The target was a pyridoxamine 5'-phosphate oxidase N-terminal domain-containing protein from Alphaproteobacteria.

Target sequence: MPTTKREHPASAAPLDEAGLRDLILEIIDENHVMCVATVRSDGWPHATLVNYLRLGRALYFIVARESQKFANITQDSRVSVALGGGLGADGGVRGLSMAARAIEVSDPAHIKEINQAIFRLSKVAGFRPHPSSVLVAVMEVRPSLISVIDYAVPPGRRDLVRAVEDWRIEHVQPIQS

Starting minibinder sequence: MVSVFFSFKNEDGSLGFVNMILDKDDPDAIELLALLKEYEKSPGDKELQDKILKLFEKLIDKY

Folding the sequences together gives this model.
Amino acid sequence: MPTTKREHPASAAPLDEAGLRDLILEIIDENHVMCVATVRSDGWPHATLVNYLRLGRALYFIVARESQKFANITQDSRVSVALGGGLGADGGVRGLSMAARAIEVSDPAHIKEINQAIFRLSKVAGFRPHPSSVLVAVMEVRPSLISVIDYAVPPGRRDLVRAVEDWRIEHVQPIQS
Amino acid sequence: MVSVFFSFKNEDGSLGFVNMILDKDDPDAIELLALLKEYEKSPGDKELQDKILKLFEKLIDKY
């Protein structure tokens, strides 16, 4: 008895640029810790977990100036960022990975905005600040490519987007299934 | 820049946290770091806690 060929499940509805940006920002806001991968001068990868904050569209993290991470970034500003990927409250899996550059924030007005954001986050559970007395740099993440996964919507979504200045995004060809 | 972090217990028993990124040469930041070192020696000292929090309030307007 022949079995009927199963129809492929319908793909999730396409998202336009604004919808993809909203999804990316939503995933960022669901998480508090990201993995930042850097390249050591000896070529070994170096990956650490850091708390981050979002201000507008941009991501920021704080790094100790005496850290291996800061030395790596100073030599080569290219970084990879990964966040999400765990089960959410609803059982869905969502995540991001980014090809980016980490650039130090030195403008005092920009530092003031970041301090206001940290102060607000300090009043909300879940934020874990940097240790006291550590000489630090504030790093801005400037992505060039973002890969988005969202398995909270069957049959799942995988999108690749190009990010340019001010987090304008352009859809790139989807990753083949 | 320096990261300055302070955790404390509120009157109701809940935990409070404050964190700021300050200029290492700011006299107020230097004083704050000194107060935080003193607090490590006497955790829960209410007088030190009040001094620390007042200084954070001053600094949030500056930074």

All structures and binding effects described here came from computation, and none was measured.

## Candidate 1: Tyr63 to Met

Changing the binder's Tyr63 to Met was expected to hurt binding. This residue ends the chain, and the mutation replaced an aromatic ring with a flexible, nonpolar side chain. Neither the starting design nor the candidate could be placed reliably on the target, so no contacts could explain the difference. The starting design remained the baseline.

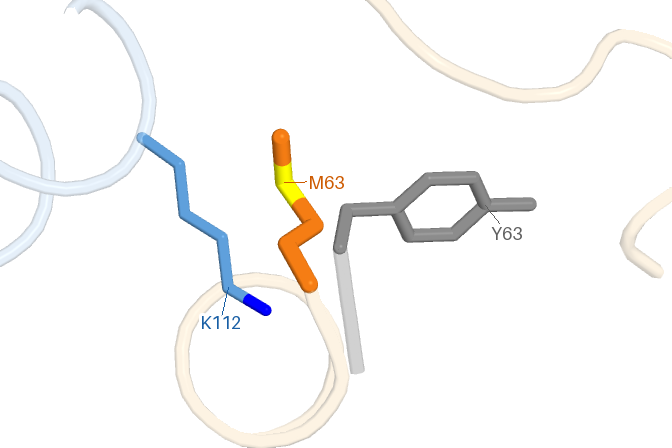
Tyr63 to Met with the target's Lys112, showing the old side chain in gray, the new one in orange and the target in blue. Throughout, dashed lines are the polar contacts of just the one model drawn; a bond that most other predictions lack is treated as absent in the text.

## Candidate 2: Tyr63 to Lys

With Tyr63 changed to Lys, the design was a poorer predicted binder than the baseline. A positive charge at the end of the chain left its position on the target just as unresolved, and the mutation was dropped.

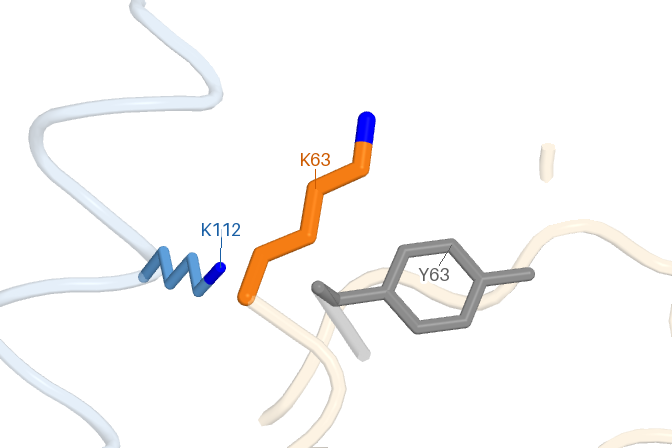
Tyr63 to Lys, shown with the target's Lys112.

## Candidate 3: Ser3 to Glu and Tyr63 to Met

Combining Ser3 to Glu, in the binder's first strand, with Tyr63 to Met was expected to hurt. Again, no dependable binding mode emerged. Met63 had already been unfavorable alone, so the pair said little about the new negative charge at position 3. Neither mutation was kept.

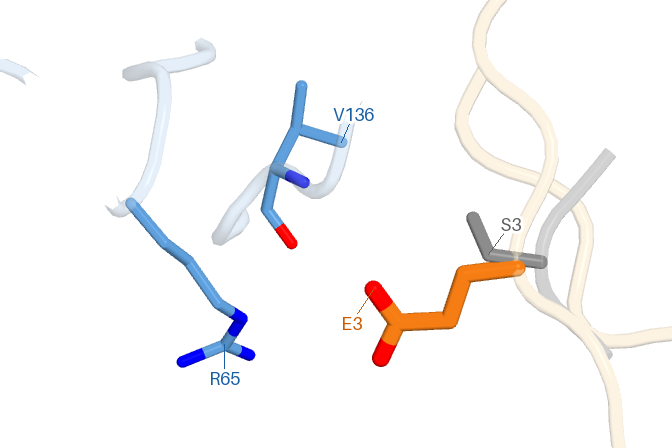
Ser3 to Glu, shown with the target's Arg65 and Val136.

## Candidate 4: Ser7 to Arg and Ile60 to Ala

Ser7 to Arg in the first strand, together with Ile60 to Ala in the second helix, gave a far better predicted binder. The design now settled into a defined position, with its Ala60 resting against Phe119 on a target helix. The binder's Arg7 made no consistent contact with the target.

A small side chain at position 60 may have let the binder's helix approach the phenylalanine ring where isoleucine was too bulky. However, the mutations arrived together, and an indirect contribution from Arg7 could not be excluded. Both were carried into the new baseline.

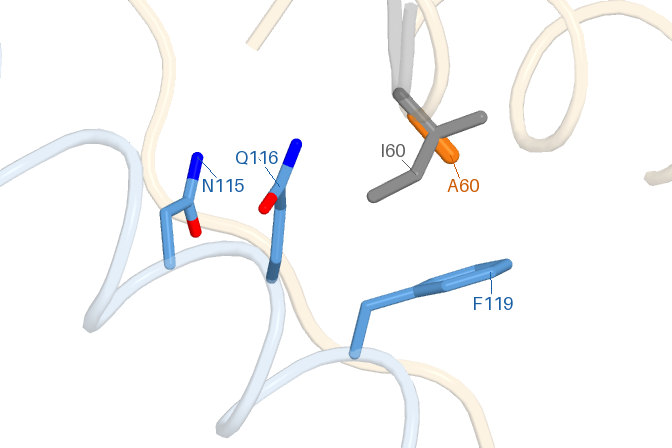
Ile60 to Ala, shown with the target's Asn115, Gln116 and Phe119.

## Candidate 5: Ile21 to Leu

Ile21 to Leu, in the binder's second strand, was expected to help. Isoleucine had lain against the target's Ile62, Ile118 and Val136 and formed a hydrogen bond with Asn115 that involved the backbone. Leucine retained that bond and the packing with Ile118 and Val136, while trading Ile62 for closer contact with Asn115. Elsewhere, the binder's Val2 lost contact with the target's Ser133.

The two side chains are equally large and similarly hydrophobic, so the gain probably came from shape: leucine branches farther from the backbone and may have fitted this largely nonpolar patch more comfortably. Leu21 joined the baseline.

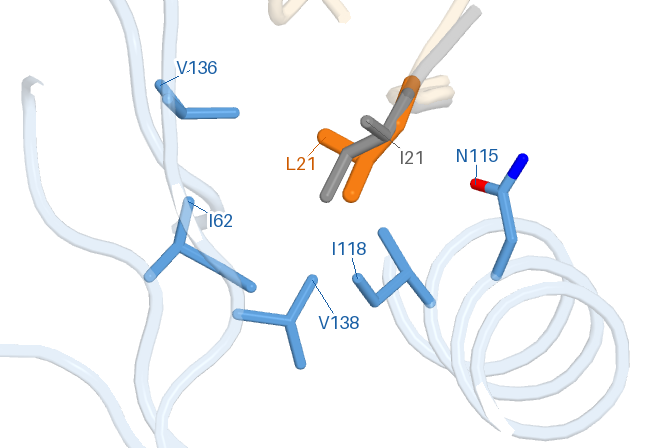
Ile21 to Leu, shown with the target's Ile62, Asn115, Ile118, Val136 and Val138.

## Candidate 6: Val18 to Glu and Leu21 to Tyr

Mutating Val18 to Glu and Leu21 to Tyr, both in the second strand, was expected to hurt badly. In the baseline, Val18 had nestled against the target's Phe119 and Lys123, and Leu21 against Asn115, Ile118 and Val136. The candidate had no reliable placement.

Glutamate might in principle have paired with Lys123, but it also put a charge beside the ring of Phe119, while tyrosine brought bulk and a hydroxyl to a hydrophobic patch. Either could have been responsible, and both were discarded.

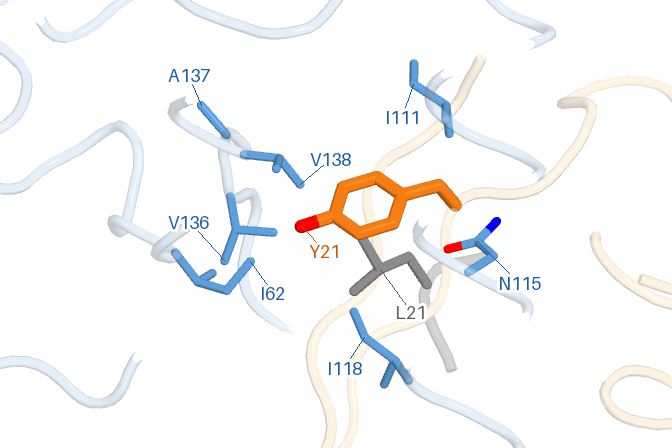
Leu21 to Tyr, shown with the target's Ile62, Ile111, Asn115, Ile118, Val136, Ala137 and Val138.

## Candidate 7: Ala60 to Leu

Ala60 to Leu made the design a much poorer predicted binder. Alanine had sat against the target's Phe119, and with leucine the complex was no longer well defined. Leucine is often a good partner for an aromatic ring, so the likely difficulty was lack of room. Since Arg7 was still present, the result also showed that position 60 mattered in its own right. Ala60 stayed.

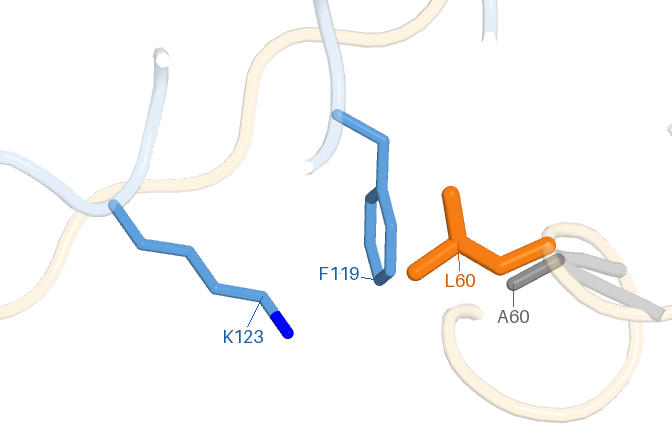
Ala60 to Leu, shown with the target's Phe119 and Lys123.

## Candidate 8: Met20 to Arg

Replacing Met20 with Arg in the second strand was expected to hurt severely. Methionine had been another of the binder's nonpolar contacts with the target's Phe119, and the arginine variant found no convincing position. The target helix carries Arg120 and Lys123 near that ring, so an added positive charge may have been repelled as well as costly to bury. The baseline kept Met20.

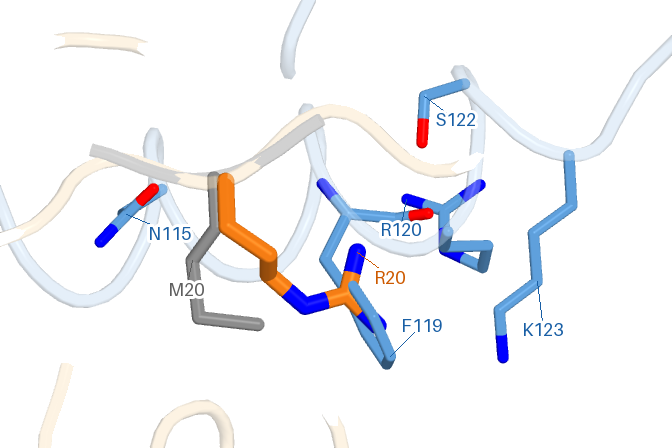
Met20 to Arg, shown with the target's Asn115, Phe119, Arg120, Ser122 and Lys123.

## Candidate 9: Tyr63 to Met

Tyr63 to Met, now made in a baseline with a defined interface, produced a far poorer predicted binder. Tyrosine had only grazed the target's Lys112, Asn115 and Gln116. Methionine just brushed Lys112, and the binder as a whole sat differently. Such light contacts did not account for so large an effect, although the direction matched the earlier substitutions here. Tyr63 was retained.

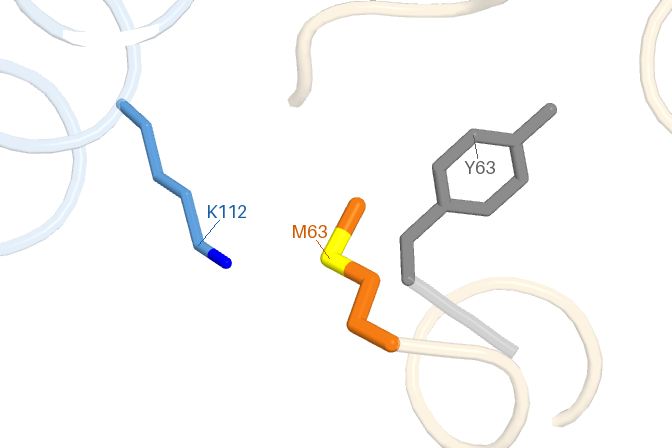
Tyr63 to Met, shown with the target's Lys112.

## Candidate 10: Val2 to Ile

Val2 to Ile, at the start of the first strand, was expected to help. Valine had leaned on Val134 and Leu135 in a target loop, whereas isoleucine lay against Ser133 and Val134. The mutation preserved the beta-branching that suits a strand and added a little nonpolar surface, which may have covered this loop better. The contacts shifted more than they grew, so that explanation was tentative. Ile2 entered the baseline.

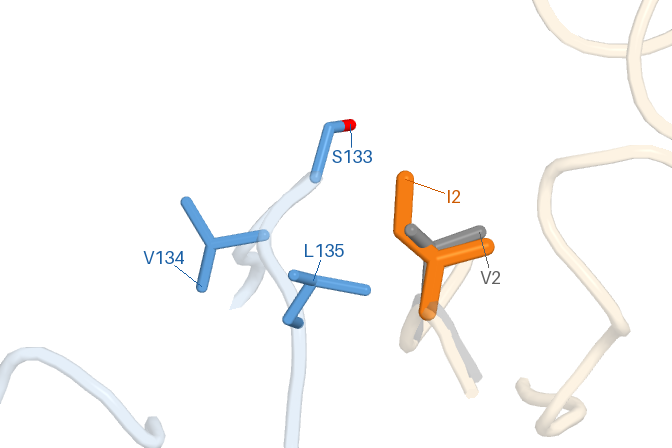
Val2 to Ile, shown with the target's Ser133, Val134 and Leu135.

## Candidate 11: Ala60 to Val

With Ala60 mutated to Val, the candidate was a poorer predicted binder. Valine still met the target's Phe119 and gained a backbone-mediated hydrogen bond with Gln116, while the binder's Phe5 reached the target's Ser132. However, the binder's Phe56 came away from Phe119, and its Ile2 from Ser133.

The larger side chain may have held the helix off the ring, and valine is also less suited to a helix than alanine. The new hydrogen bond evidently did not compensate, and the baseline was unchanged.

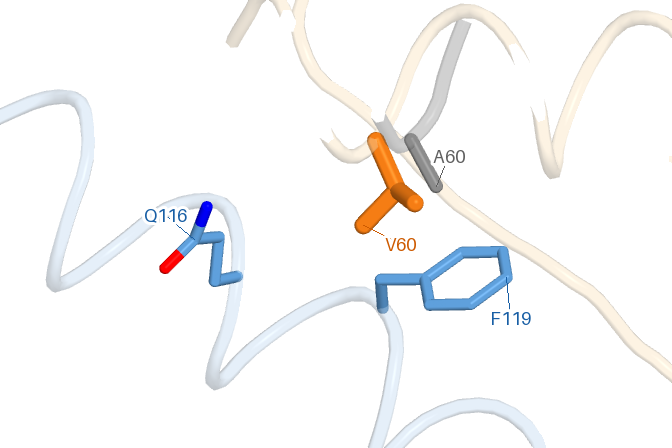
Ala60 to Val, shown with the target's Gln116 and Phe119.

## Candidate 12: Asn19 to Gly

Asn19 to Gly, in the second strand, yielded a better predicted binder. Asparagine had pressed against the target's Ile118 and Pro129. Glycine gave up that packing but preserved the backbone hydrogen bond to Ser122.

The first strand also rearranged against the target loop. The binder's Ser3 left Val136 and gained hydrogen bonds with the backbone of His130 and with Ser133. Its Phe5 gained Gly126 and lost Pro131, and its Ile2 lost Ser133. Removing a polar amide from between nonpolar target residues may have lowered the cost of burial and let the loop settle closer. Gly19 was carried forward.

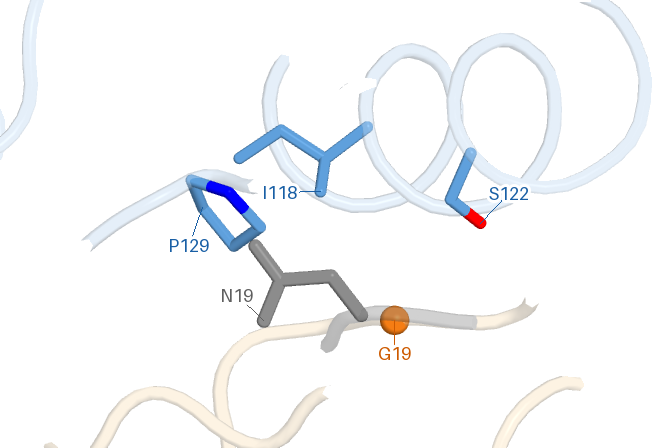
Asn19 to Gly, shown with the target's Ile118, Ser122 and Pro129.

## Candidate 13: Ala60 to Val

In the baseline containing Gly19, Ala60 to Val was expected to hurt greatly. Either residue touched the target's Phe119, and the contact changes lay elsewhere. The binder's Ser3 exchanged its hydrogen bond with Ser133 for a backbone pairing with Val134 and contact with Val136. The binder's Phe5 and Phe17 both lost the target's Gly126, with Phe5 now meeting Pro129.

Extra bulk at position 60 may thus have shifted the binder enough to disturb the other side of the interface. Alanine was again kept.

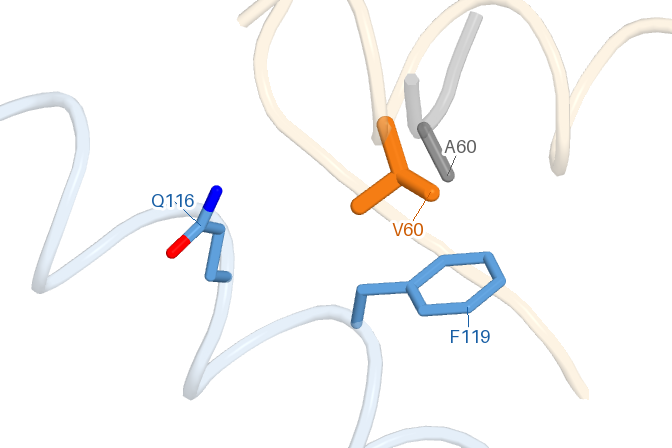
Ala60 to Val, shown with the target's Gln116 and Phe119.

## Candidate 14: Ser3 to Val

Ser3 to Val was expected to make no real difference. Serine had hydrogen bonded to the target's His130 backbone and to Ser133. Valine instead tucked among Ile62, Val136 and the loop from Pro129 to Ser132, pairing its backbone with that of Ser132. The binder's Phe5 and Phe17 both left Gly126, the former for Pro129 and Pro131 and the latter for Arg128, and its Ile2 lost Val134.

The new hydrophobic packing apparently balanced what was lost, suggesting that this site could accept either a small polar or a small nonpolar residue. The baseline kept Ser3.

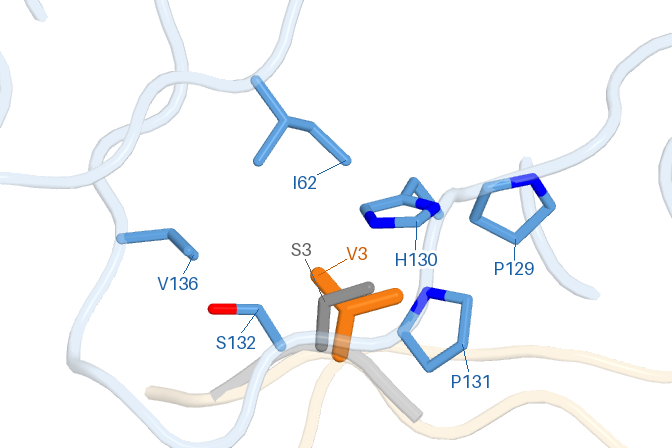
Ser3 to Val, shown with the target's Ile62, Pro129, His130, Pro131, Ser132 and Val136.

## Candidate 15: Leu33 to Lys

Leu33 to Lys, in the first helix, left predicted binding about the same. Both side chains made only glancing contact with the target's Ser133, and the binder's Met1 picked up a contact with Ile111. Position 33 lay at the rim of the interface, where a charge could probably remain in water. The mutation was not adopted.

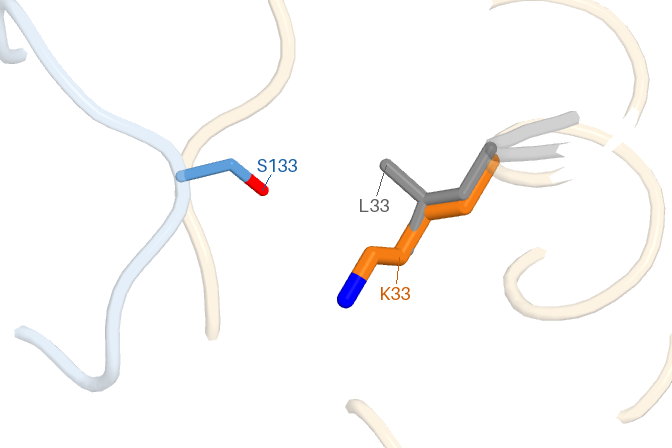
Leu33 to Lys, shown with the target's Ser133.

## Candidate 16: Leu21 to Thr and Glu57 to Lys

Leu21 to Thr, paired with Glu57 to Lys in the second helix, gave a much poorer predicted binder. In this baseline, Leu21 had fitted among the target's Ile62, Asn115, Ile118 and Pro129, and Glu57 had formed a salt bridge with its Lys123. The candidate could not be positioned with any certainty.

Threonine offered less nonpolar surface to the patch, and lysine replaced an attractive charge with a potentially repulsive one. The two effects could not be separated, and neither mutation was retained.

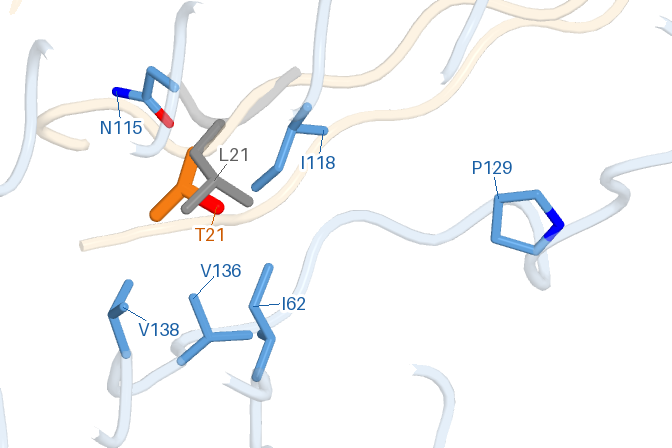
Leu21 to Thr, shown with the target's Ile62, Asn115, Ile118, Pro129, Val136 and Val138.

## Candidate 17: Ser3 to Glu

On its own, Ser3 to Glu was expected to hurt substantially. Serine's hydrogen bonds with the target's His130 and Ser133 gave way to an unresolved complex. Because valine had been tolerated, losing the hydroxyl was unlikely to be the whole cause. More probably, a long, charged side chain did not suit the confined space between the target's loop, Ile62 and Val136. Ser3 remained in place.

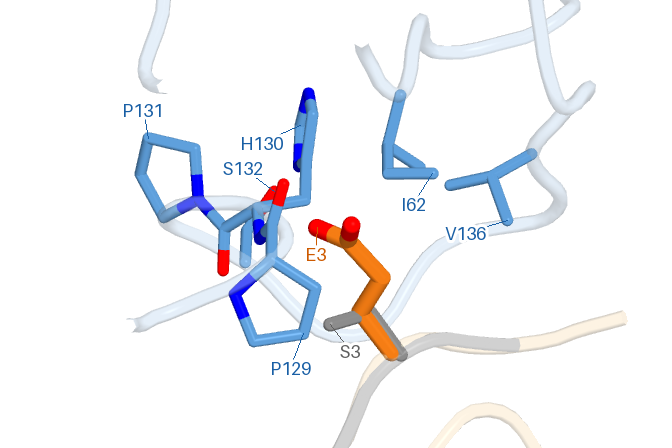
Ser3 to Glu, shown with the target's Ile62, Pro129, His130, Pro131, Ser132 and Val136.

## Candidate 18: Leu21 to Phe

Leu21 to Phe resulted in a far poorer predicted binder. Phenylalanine preserved the hydrogen bond with the target's Asn115 and the packing against Ile62, Asn115 and Ile118, and it reached Val136 and Val138 in place of Pro129. Meanwhile, the binder's Ser3 swapped its earlier hydrogen bonds for bonds to the backbone of Pro131, Ser133 and Val134, and its Phe5 lost the target's Gly126.

The ring seemed to find room only by shifting the neighboring strand along the target loop, so wider contact did not mean a better fit. Leu21 was kept.

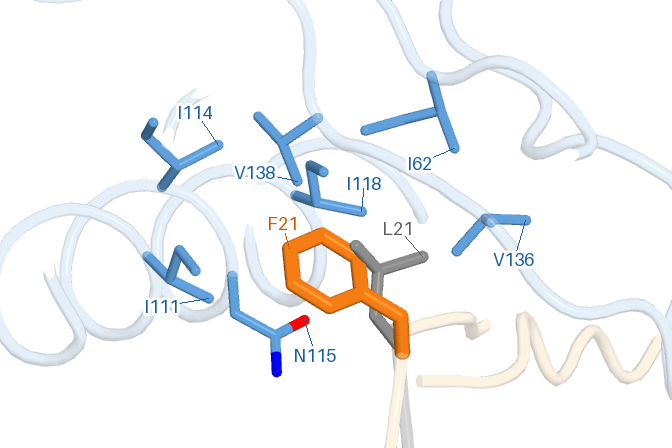
Leu21 to Phe, shown with the target's Ile62, Ile111, Ile114, Asn115, Ile118, Val136 and Val138.

## The resulting design

Candidate 12 was the best design overall, a far better predicted binder than the start, with a confidently modelled interface. It carried Val2 to Ile, Ser7 to Arg, Asn19 to Gly, Ile21 to Leu and Ile60 to Ala.

Final sequence: MISVFFRFKNEDGSLGFVGMLLDKDDPDAIELLALLKEYEKSPGDKELQDKILKLFEKLADKY

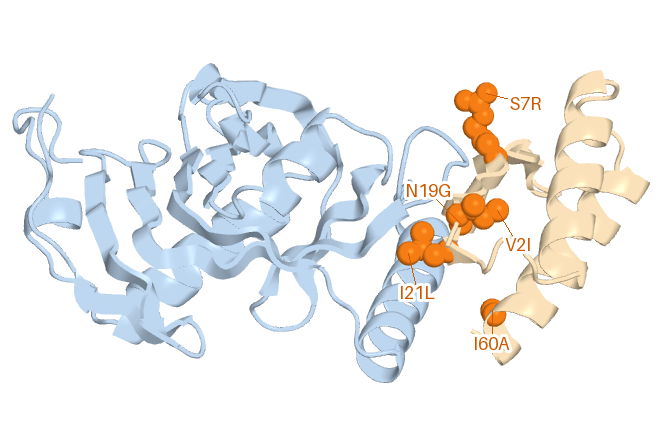
The final complex, with the target in pale blue, the binder in pale orange and the side chains that differ from the start as orange spheres.

## What the predictions favored

Along the target helix, the predictions favored nonpolar side chains of closely matched size. The target's Phe119 was met by the binder's Val18 and Ala60, and alanine outperformed both valine and leucine at position 60. The patch around the target's Ile62, Asn115 and Ile118 preferred leucine at binder position 21 to isoleucine or phenylalanine. Glycine suited position 19, opposite the target's Ser122. The binder's Glu57 paired with the target's Lys123, although that salt bridge was never tested alone.

Along the target's Gly126 to Val136, the favored binder had Phe5 and Phe17 against the loop and a small, uncharged residue at position 3. Its Ile2 lay against Val134 and Leu135, its Lys24 also touched Leu135, and its Met1 paired backbones with Val136.

The changes to avoid were extra bulk at binder positions 21 and 60, glutamate at 3, arginine at 20 and replacement of Tyr63, whose value the contacts left unexplained. A new charge was tolerated at peripheral position 33, but within the interface the predictions favored a close, mostly uncharged fit over larger side chains.